# Fitting a nanobody to the helices of HPr

The target is HPr, a small bacterial phosphocarrier protein, here from the Terrabacteria group. The site is a largely helical surface centred on its C-terminal helix, and the binder is a 120-residue nanobody.

Target sequence: MRVETIIKHEIGLHARPAAMFVQSASKYQADICVTYNGKEANGKSLLSVLGLGITKNAPITIHAVGQDSQAALQELQALIDGNFGE

Starting nanobody: EVQLVESGGGLVQPGGSLRLSCTTSTSLSNLLLLGWYRQAPGKQRELVASITIRGTILYADSMKGRFTISRDNARNTVFLEMNNLTTEDTAVYYCNALRLVSPLNIESYWGQGTQVTVSS

Predicted starting complex, target first:
Amino acid sequence: MRVETIIKHEIGLHARPAAMFVQSASKYQADICVTYNGKEANGKSLLSVLGLGITKNAPITIHAVGQDSQAALQELQALIDGNFGE
Amino acid sequence: EVQLVESGGGLVQPGGSLRLSCTTSTSLSNLLLLGWYRQAPGKQRELVASITIRGTILYADSMKGRFTISRDNARNTVFLEMNNLTTEDTAVYYCNALRLVSPLNIESYWGQGTQVTVSS
Repeated sequence: MRVETIIKHEIGLHARPAAMFVQSASKYQADICVTYNGKEANGKSLLSVLGLGITKNAPITIHAVGQDSQAALQELQALIDGNFGE
Repeated sequence: EVQLVESGGGLVQPGGSLRLSCTTSTSLSNLLLLGWYRQAPGKQRELVASITIRGTILYADSMKGRFTISRDNARNTVFLEMNNLTTEDTAVYYCNALRLVSPLNIESYWGQGTQVTVSS
């Protein structure tokens, strides 16, 4: 299961936005993977996510596989749409 | 604490329609997401539809085309319009909301549920 979305935060998916993303993803049983510019990262690993170098206005894909994958993608999309509370 | 109150459930014949409402105790702009779940007897609670603060909508595949989620921000209300109902849609329908309480804390809130029964 997958969603395509755009990171609109001024610093991209780094620092606090990245930590918030990883914590939200980590609540779910599903395997979560983030893809950007042909690179993949474990969505539950802060270092892996930071390594993607996701900047403002970056199009990304979030993949989830598992019994709660729909709930995981739903929460992650909502967090991104809420601009990480900013 | 966010309170959610569902209404609009009831008994309807197969092929019929119902509109569910969920009123929240806070502005919808304070919530990351609002959604509808349902639970039939003996089954796990399943997503029906959700809508994010920016208006991104997700439907469960089995509900696609028959159910519509919408909201009225002025009335702090989210709706589920259900058409062409079958007996398999009989369930308790729950309103759900996600709120970002702090940067690392997203809380989930649930209403008491409203019964939908599809029977001739």

All structures and binding effects here are computed, not measured, and could be mistaken. Numbering runs sequentially along each chain rather than following an antibody scheme. Each trial mutates the baseline, the best nanobody so far.

## CDR2 and CDR3 along the C-terminal helix

How would the binder fare with Ser50Leu/Thr56Asn? Likely worse than the baseline. In the starting CDR2, Ser50 hydrogen-bonds to target Gln74, while Thr56 rests on target Gln77 and hydrogen-bonds to Asp81. The variant docks differently, with its Leu50 against the target's own Leu50 and its Asn56 grazing target Leu47. Losing the hydroxyls may undermine the original arrangement, though neither mutation is tested alone.

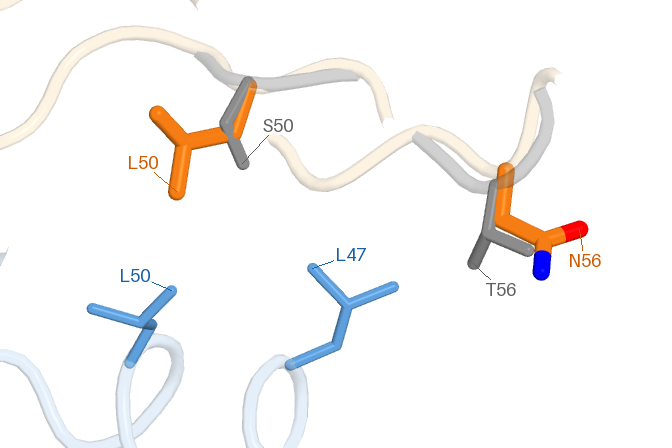
Ser50Leu/Thr56Asn near target Leu47 and Leu50, with the old binder laid onto the new pose, old side chains gray, new ones orange and target residues blue. Each close-up shows one of several predicted models, with close polar atoms joined by dashes; some don't hold up in repeat predictions, and the text doesn't count them.

Is Asn105Tyr/Ile106Tyr an improvement or a regression? A large regression in predicted binding. In CDR3, Asn105 has no steady partner, while Ile106 lies against target Glu75. The variant cannot be placed reliably on HPr, so crowding by the aromatic rings is only a guess.

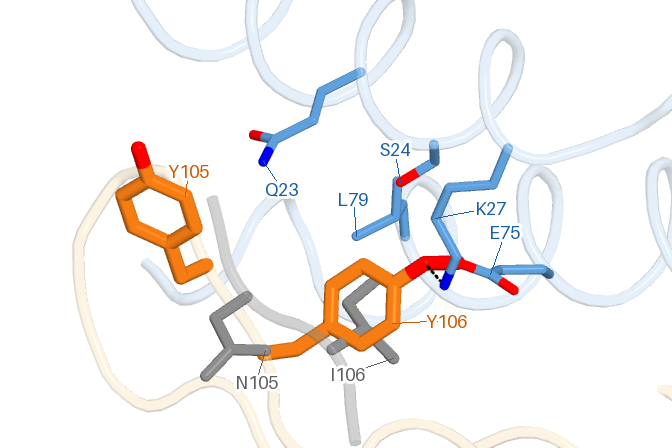
Asn105Tyr/Ile106Tyr with target Gln23, Ser24, Lys27, Glu75 and Leu79.

Should you prioritize Thr52Val? No, predicted binding falls sharply. Binder Thr52 sits against target Gln77, Ala78 and Asp81 and hydrogen-bonds to that aspartate. With valine, no convincing complex emerges. Valine has nearly the same shape but replaces the hydroxyl with a methyl, which suggests that the hydrogen bond matters.

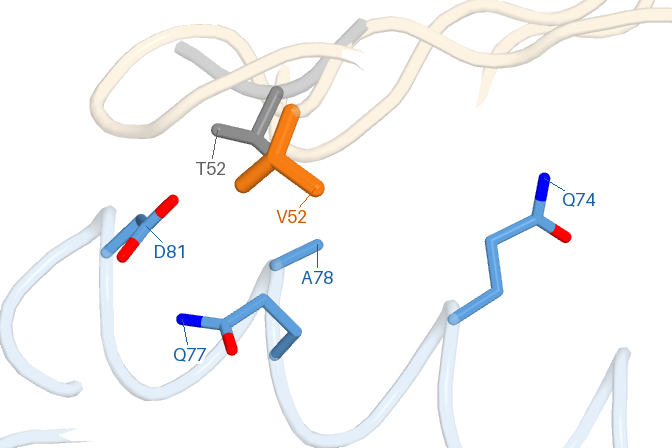
Thr52Val, laid onto the earlier pose, with target Gln74, Gln77, Ala78 and Asp81.

Does Arg54His leave affinity intact? No, predicted affinity drops steeply. Despite lying near the target's positive Lys8, binder Arg54 forms a salt bridge with target Asp81 and hydrogen-bonds to its backbone. The variant has no dependable binding position, probably because the shorter, mostly neutral histidine cannot replace those interactions.

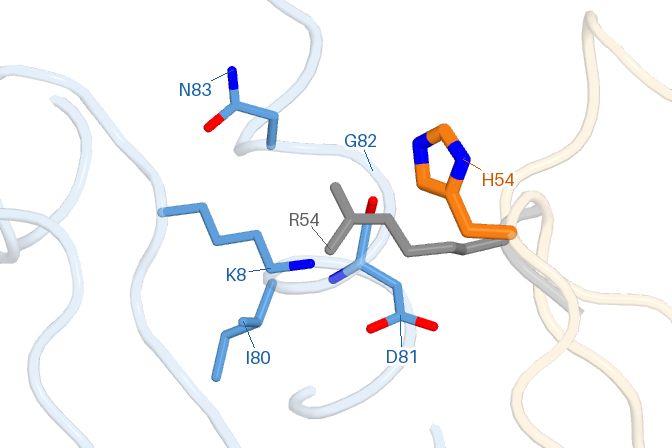
Arg54His with target Lys8, Ile80, Asp81, Gly82 and Asn83.

## CDR3 and its surroundings

Is the Leu104Ser/Ser108Arg variant a stronger or weaker binder? Stronger, by prediction, and it becomes the baseline. Binder Leu104 leans on target Met20 and Gln23, whereas serine only brushes Gln23. Position 108, previously unengaged, now hydrogen-bonds to target Tyr28, Gln74 and the backbone of Ala71, although binder Ser50 loses its bond to Gln74. Arginine's long reach plausibly outweighs the losses, but the two mutations are not tested separately.

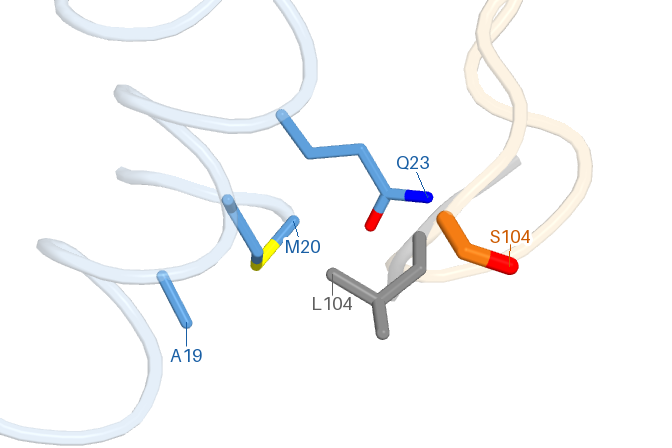
Leu104Ser with target Ala19, Met20 and Gln23.

What is the verdict on Thr56Ala/Pro103Ala? Neutral in the prediction, so the baseline stays. Binder Ala103 touches target Met20 as proline does, while Ala56 gives up the hydrogen bond to target Asp81 and most contact with Gln77. New contacts may compensate: binder Gln44 meets target Gln67, and binder Arg54 and Asn96 gain hydrogen bonds to target Asp81 and Gln74, respectively.

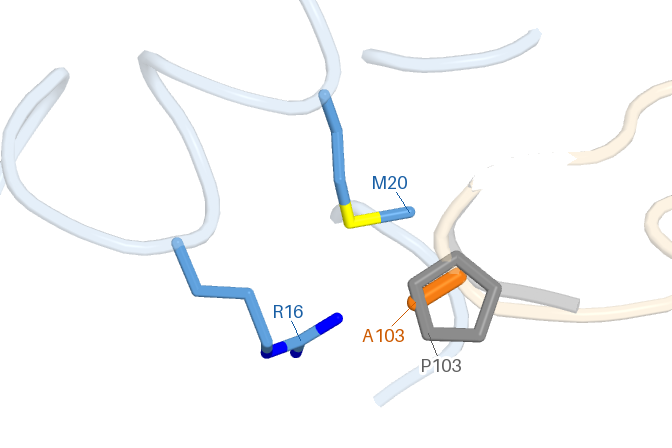
Pro103Ala with target Arg16 and Met20.

How would a binder carrying Leu100Phe/Arg108Gln compare? Likely far worse than the baseline. Phe100 keeps leucine's contact with target Met20 and adds Gly85, but Gln108 loses arginine's bonds to target Tyr28, Ala71 and Gln74. Binder Ser50 regains its bond to Gln74. Glutamine may simply be too short at 108, though the phenylalanine could share the blame.

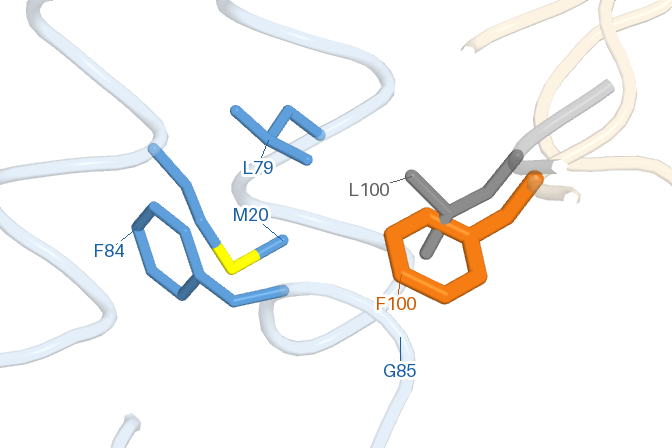
Leu100Phe with target Met20, Leu79, Phe84 and Gly85.

Is Ile57Leu/Leu100Gln a step forward or back for binding? A predicted step forward, and both mutations join the baseline. Gln100 trades leucine's contact with target Met20 for a hydrogen bond to the backbone of Gly85, suggesting that an amide suits the target's tail. Binder position 57 has no steady contact before or after. Nearby, Ser50 bonds to target Gln74 again and Leu58 reaches target Gln77, while binder Thr52 and Pro103 lose touch with target Ala78 and Met20, respectively. Either mutation could contribute.

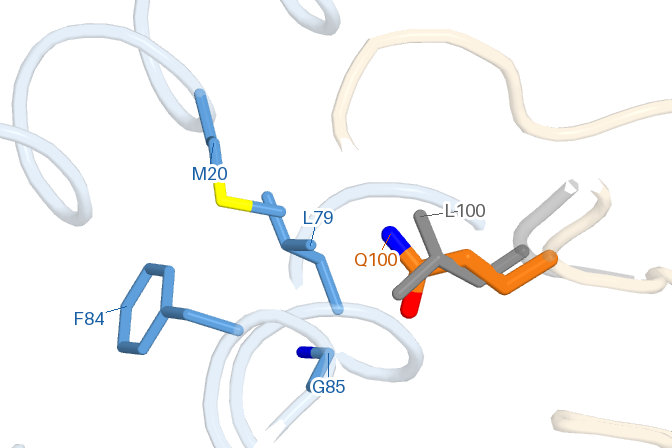
Leu100Gln with target Met20, Leu79, Phe84 and Gly85.

Does Ile106Lys/Arg108Tyr deserve priority? No, binding is expected to fall a long way. Baseline Ile106 nestles against target Glu75 and Leu79, with a backbone hydrogen bond to Lys27. Lysine gains a salt bridge to Glu75 and a bond to target Ser24, but loses Leu79 and brings a like charge close to Lys27. Tyr108 bonds to Glu75 in place of arginine's partners. The new polar contacts apparently cannot repay what is lost.

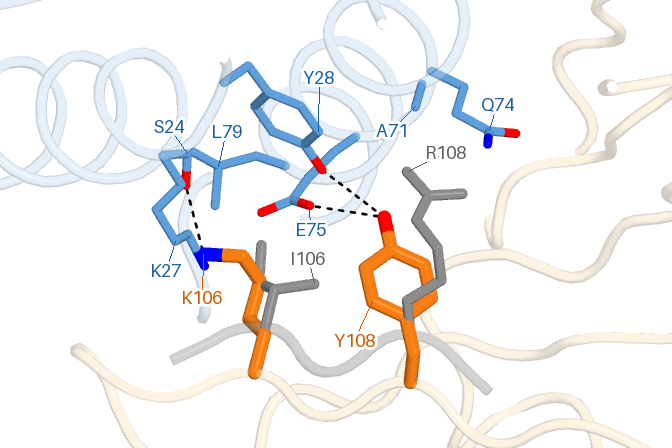
Ile106Lys/Arg108Tyr with target Ser24, Lys27, Tyr28, Ala71, Gln74, Glu75 and Leu79.

Is affinity preserved with Asn96Asp? Yes, predicted affinity is about the same, and the baseline keeps asparagine. Both side chains only skim target Gln74, which may be why the added charge matters little. Binder Leu47 also picks up contact with Gln74.

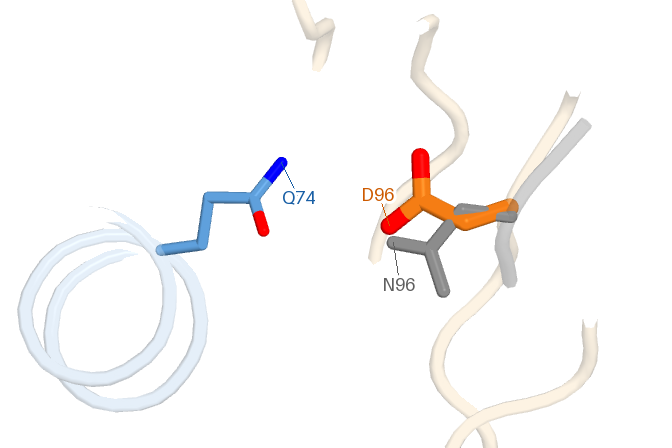
Asn96Asp with target Gln74.

## Side-chain shape in CDR2 and CDR3

Does Ser50Tyr/Ile53Leu make a stronger or weaker binder? A much weaker one, by prediction. Baseline Ser50 hydrogen-bonds to target Gln74, and Ile53 lightly touches target Asp81 and Gly82. The variant finds no reliable fit. Together with the earlier leucine at 50, this hints at limited room there, though both trials include a second mutation.

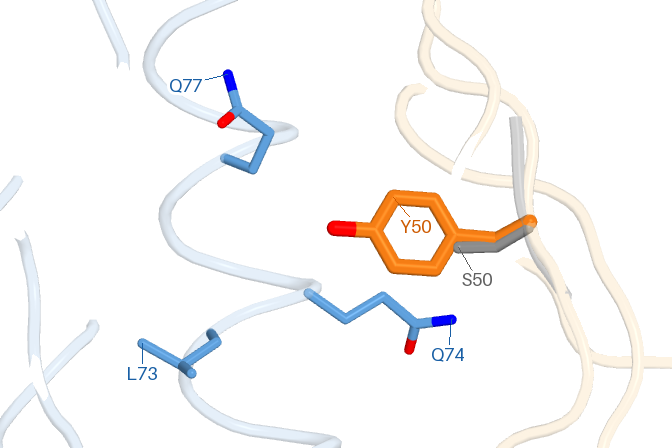
Ser50Tyr, laid onto the earlier pose, with target Leu73, Gln74 and Gln77.

What should we make of Leu58Val/Ile106Pro? It is predicted to be highly detrimental. Binder Leu58 lies against target Gln74 and Gln77, and Ile106 uses both its side chain and its backbone. No trustworthy complex is available to inspect, but valine has less reach, and proline removes a backbone NH and may distort the loop.

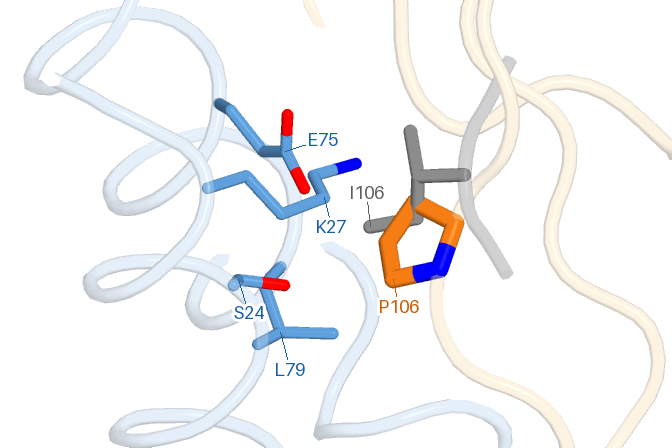
Ile106Pro with target Ser24, Lys27, Glu75 and Leu79.

Were the binder to carry Ser104Thr/Ile106Tyr, how would it fare? Likely far worse than the baseline, with no clear placement on HPr. Ser104 only grazes target Gln23, and threonine is a modest change. Suspicion therefore falls on tyrosine, as in its earlier pairing: it may not fit where isoleucine meets target Glu75 and Leu79.

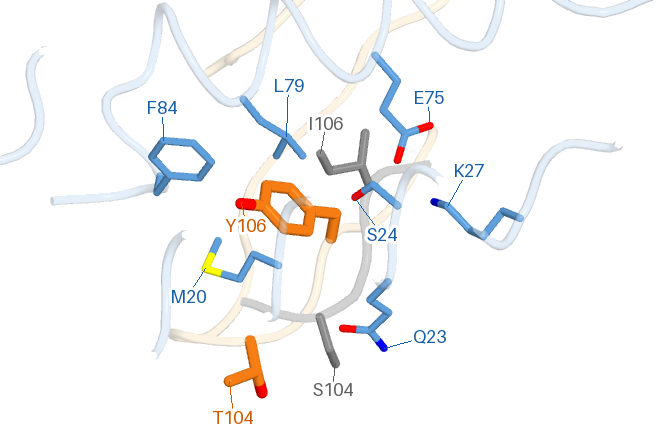
Ser104Thr/Ile106Tyr with target Met20, Gln23, Ser24, Lys27, Glu75, Leu79 and Phe84.

## CDR1 and CDR3 around target Gln74

For binding, is Leu33Ser an improvement or a regression? A predicted improvement, which is carried forward. Leucine rests against target Gln74 and Ala78, whereas serine hydrogen-bonds to Gln74. Binder Thr52 recovers contact with Ala78 and binder Leu98 meets Gln74, while Ser50 loses its hydrogen bond and Leu58 leaves target Gln77. A small polar partner seems to suit the glutamine's amide better than a greasy one.

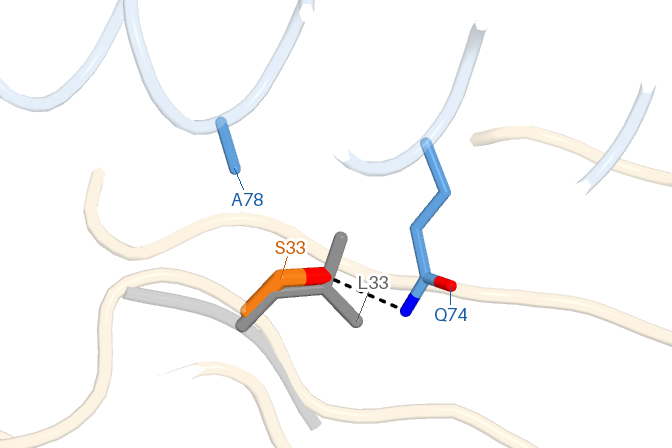
Leu33Ser with target Gln74 and Ala78.

Should Gln100Ile/Arg108Glu be high on the list to make? No, computed binding falls sharply, and no credible complex appears. Isoleucine cannot reproduce glutamine's side-chain bond to target Gly85. Glutamate cannot donate hydrogen bonds as arginine does, and it may be repelled by target Glu75.

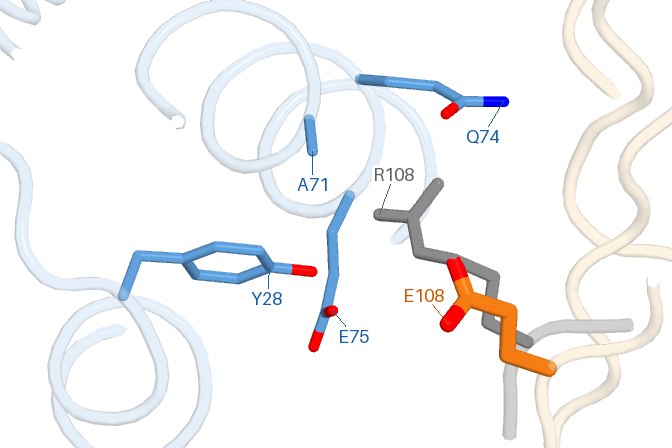
Arg108Glu, laid onto the earlier pose, with target Tyr28, Ala71, Gln74 and Glu75.

And the verdict on Gly35His? Strongly detrimental in the prediction. Binder Gly35 makes only glancing contact with target Gln74, and the variant's position is uncertain, so contacts do not explain the result. A ring might crowd the interface or disturb the nanobody's fold.

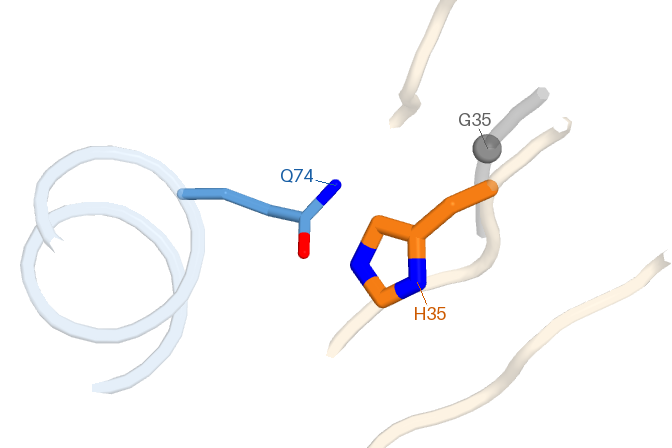
Gly35His with target Gln74.

## The whole interface

The best design carries Leu33Ser/Ile57Leu/Leu100Gln/Leu104Ser/Ser108Arg. It is predicted to bind far better than the starting nanobody, with a confidently modelled interface.

Final sequence: EVQLVESGGGLVQPGGSLRLSCTTSTSLSNLLSLGWYRQAPGKQRELVASITIRGTLLYADSMKGRFTISRDNARNTVFLEMNNLTTEDTAVYYCNALRQVSPSNIERYWGQGTQVTVSS

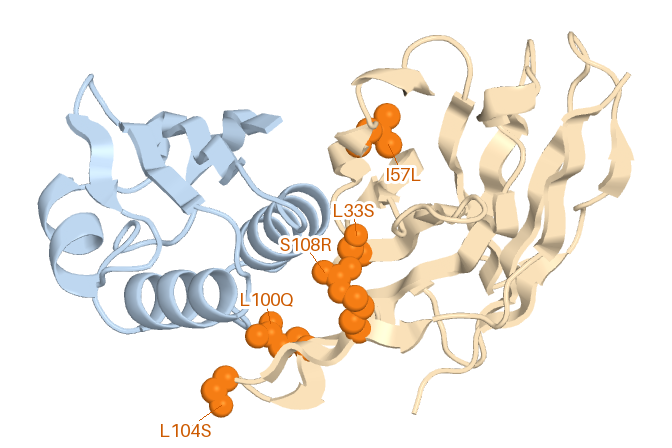
The final complex, with HPr pale blue, the nanobody pale orange and side chains that differ from the start as orange spheres.

The predictions favor hydrogen-bonding partners along HPr's C-terminal helix. Target Gln74 is the hub, met by binder Ser33, Tyr37, Asn96 and Arg108, with the long arginine also reaching target Tyr28 and Ala71. Target Asp81 favors a hydroxyl at binder position 52 and arginine at 54, while Thr56 appears more dispensable. Framework Gln44 and Leu47 extend the interface to target Gln67 and Gln70.

In CDR3, the favored choices are isoleucine at 106, against target Glu75 and Leu79, and glutamine at 100, bonding to the backbone of target Gly85. The predictions argue against bulk at binder positions 35 and 50 and against replacing Ile106 or Arg108, although the evidence at 50, 100, 106 and 108 comes entirely from paired mutations.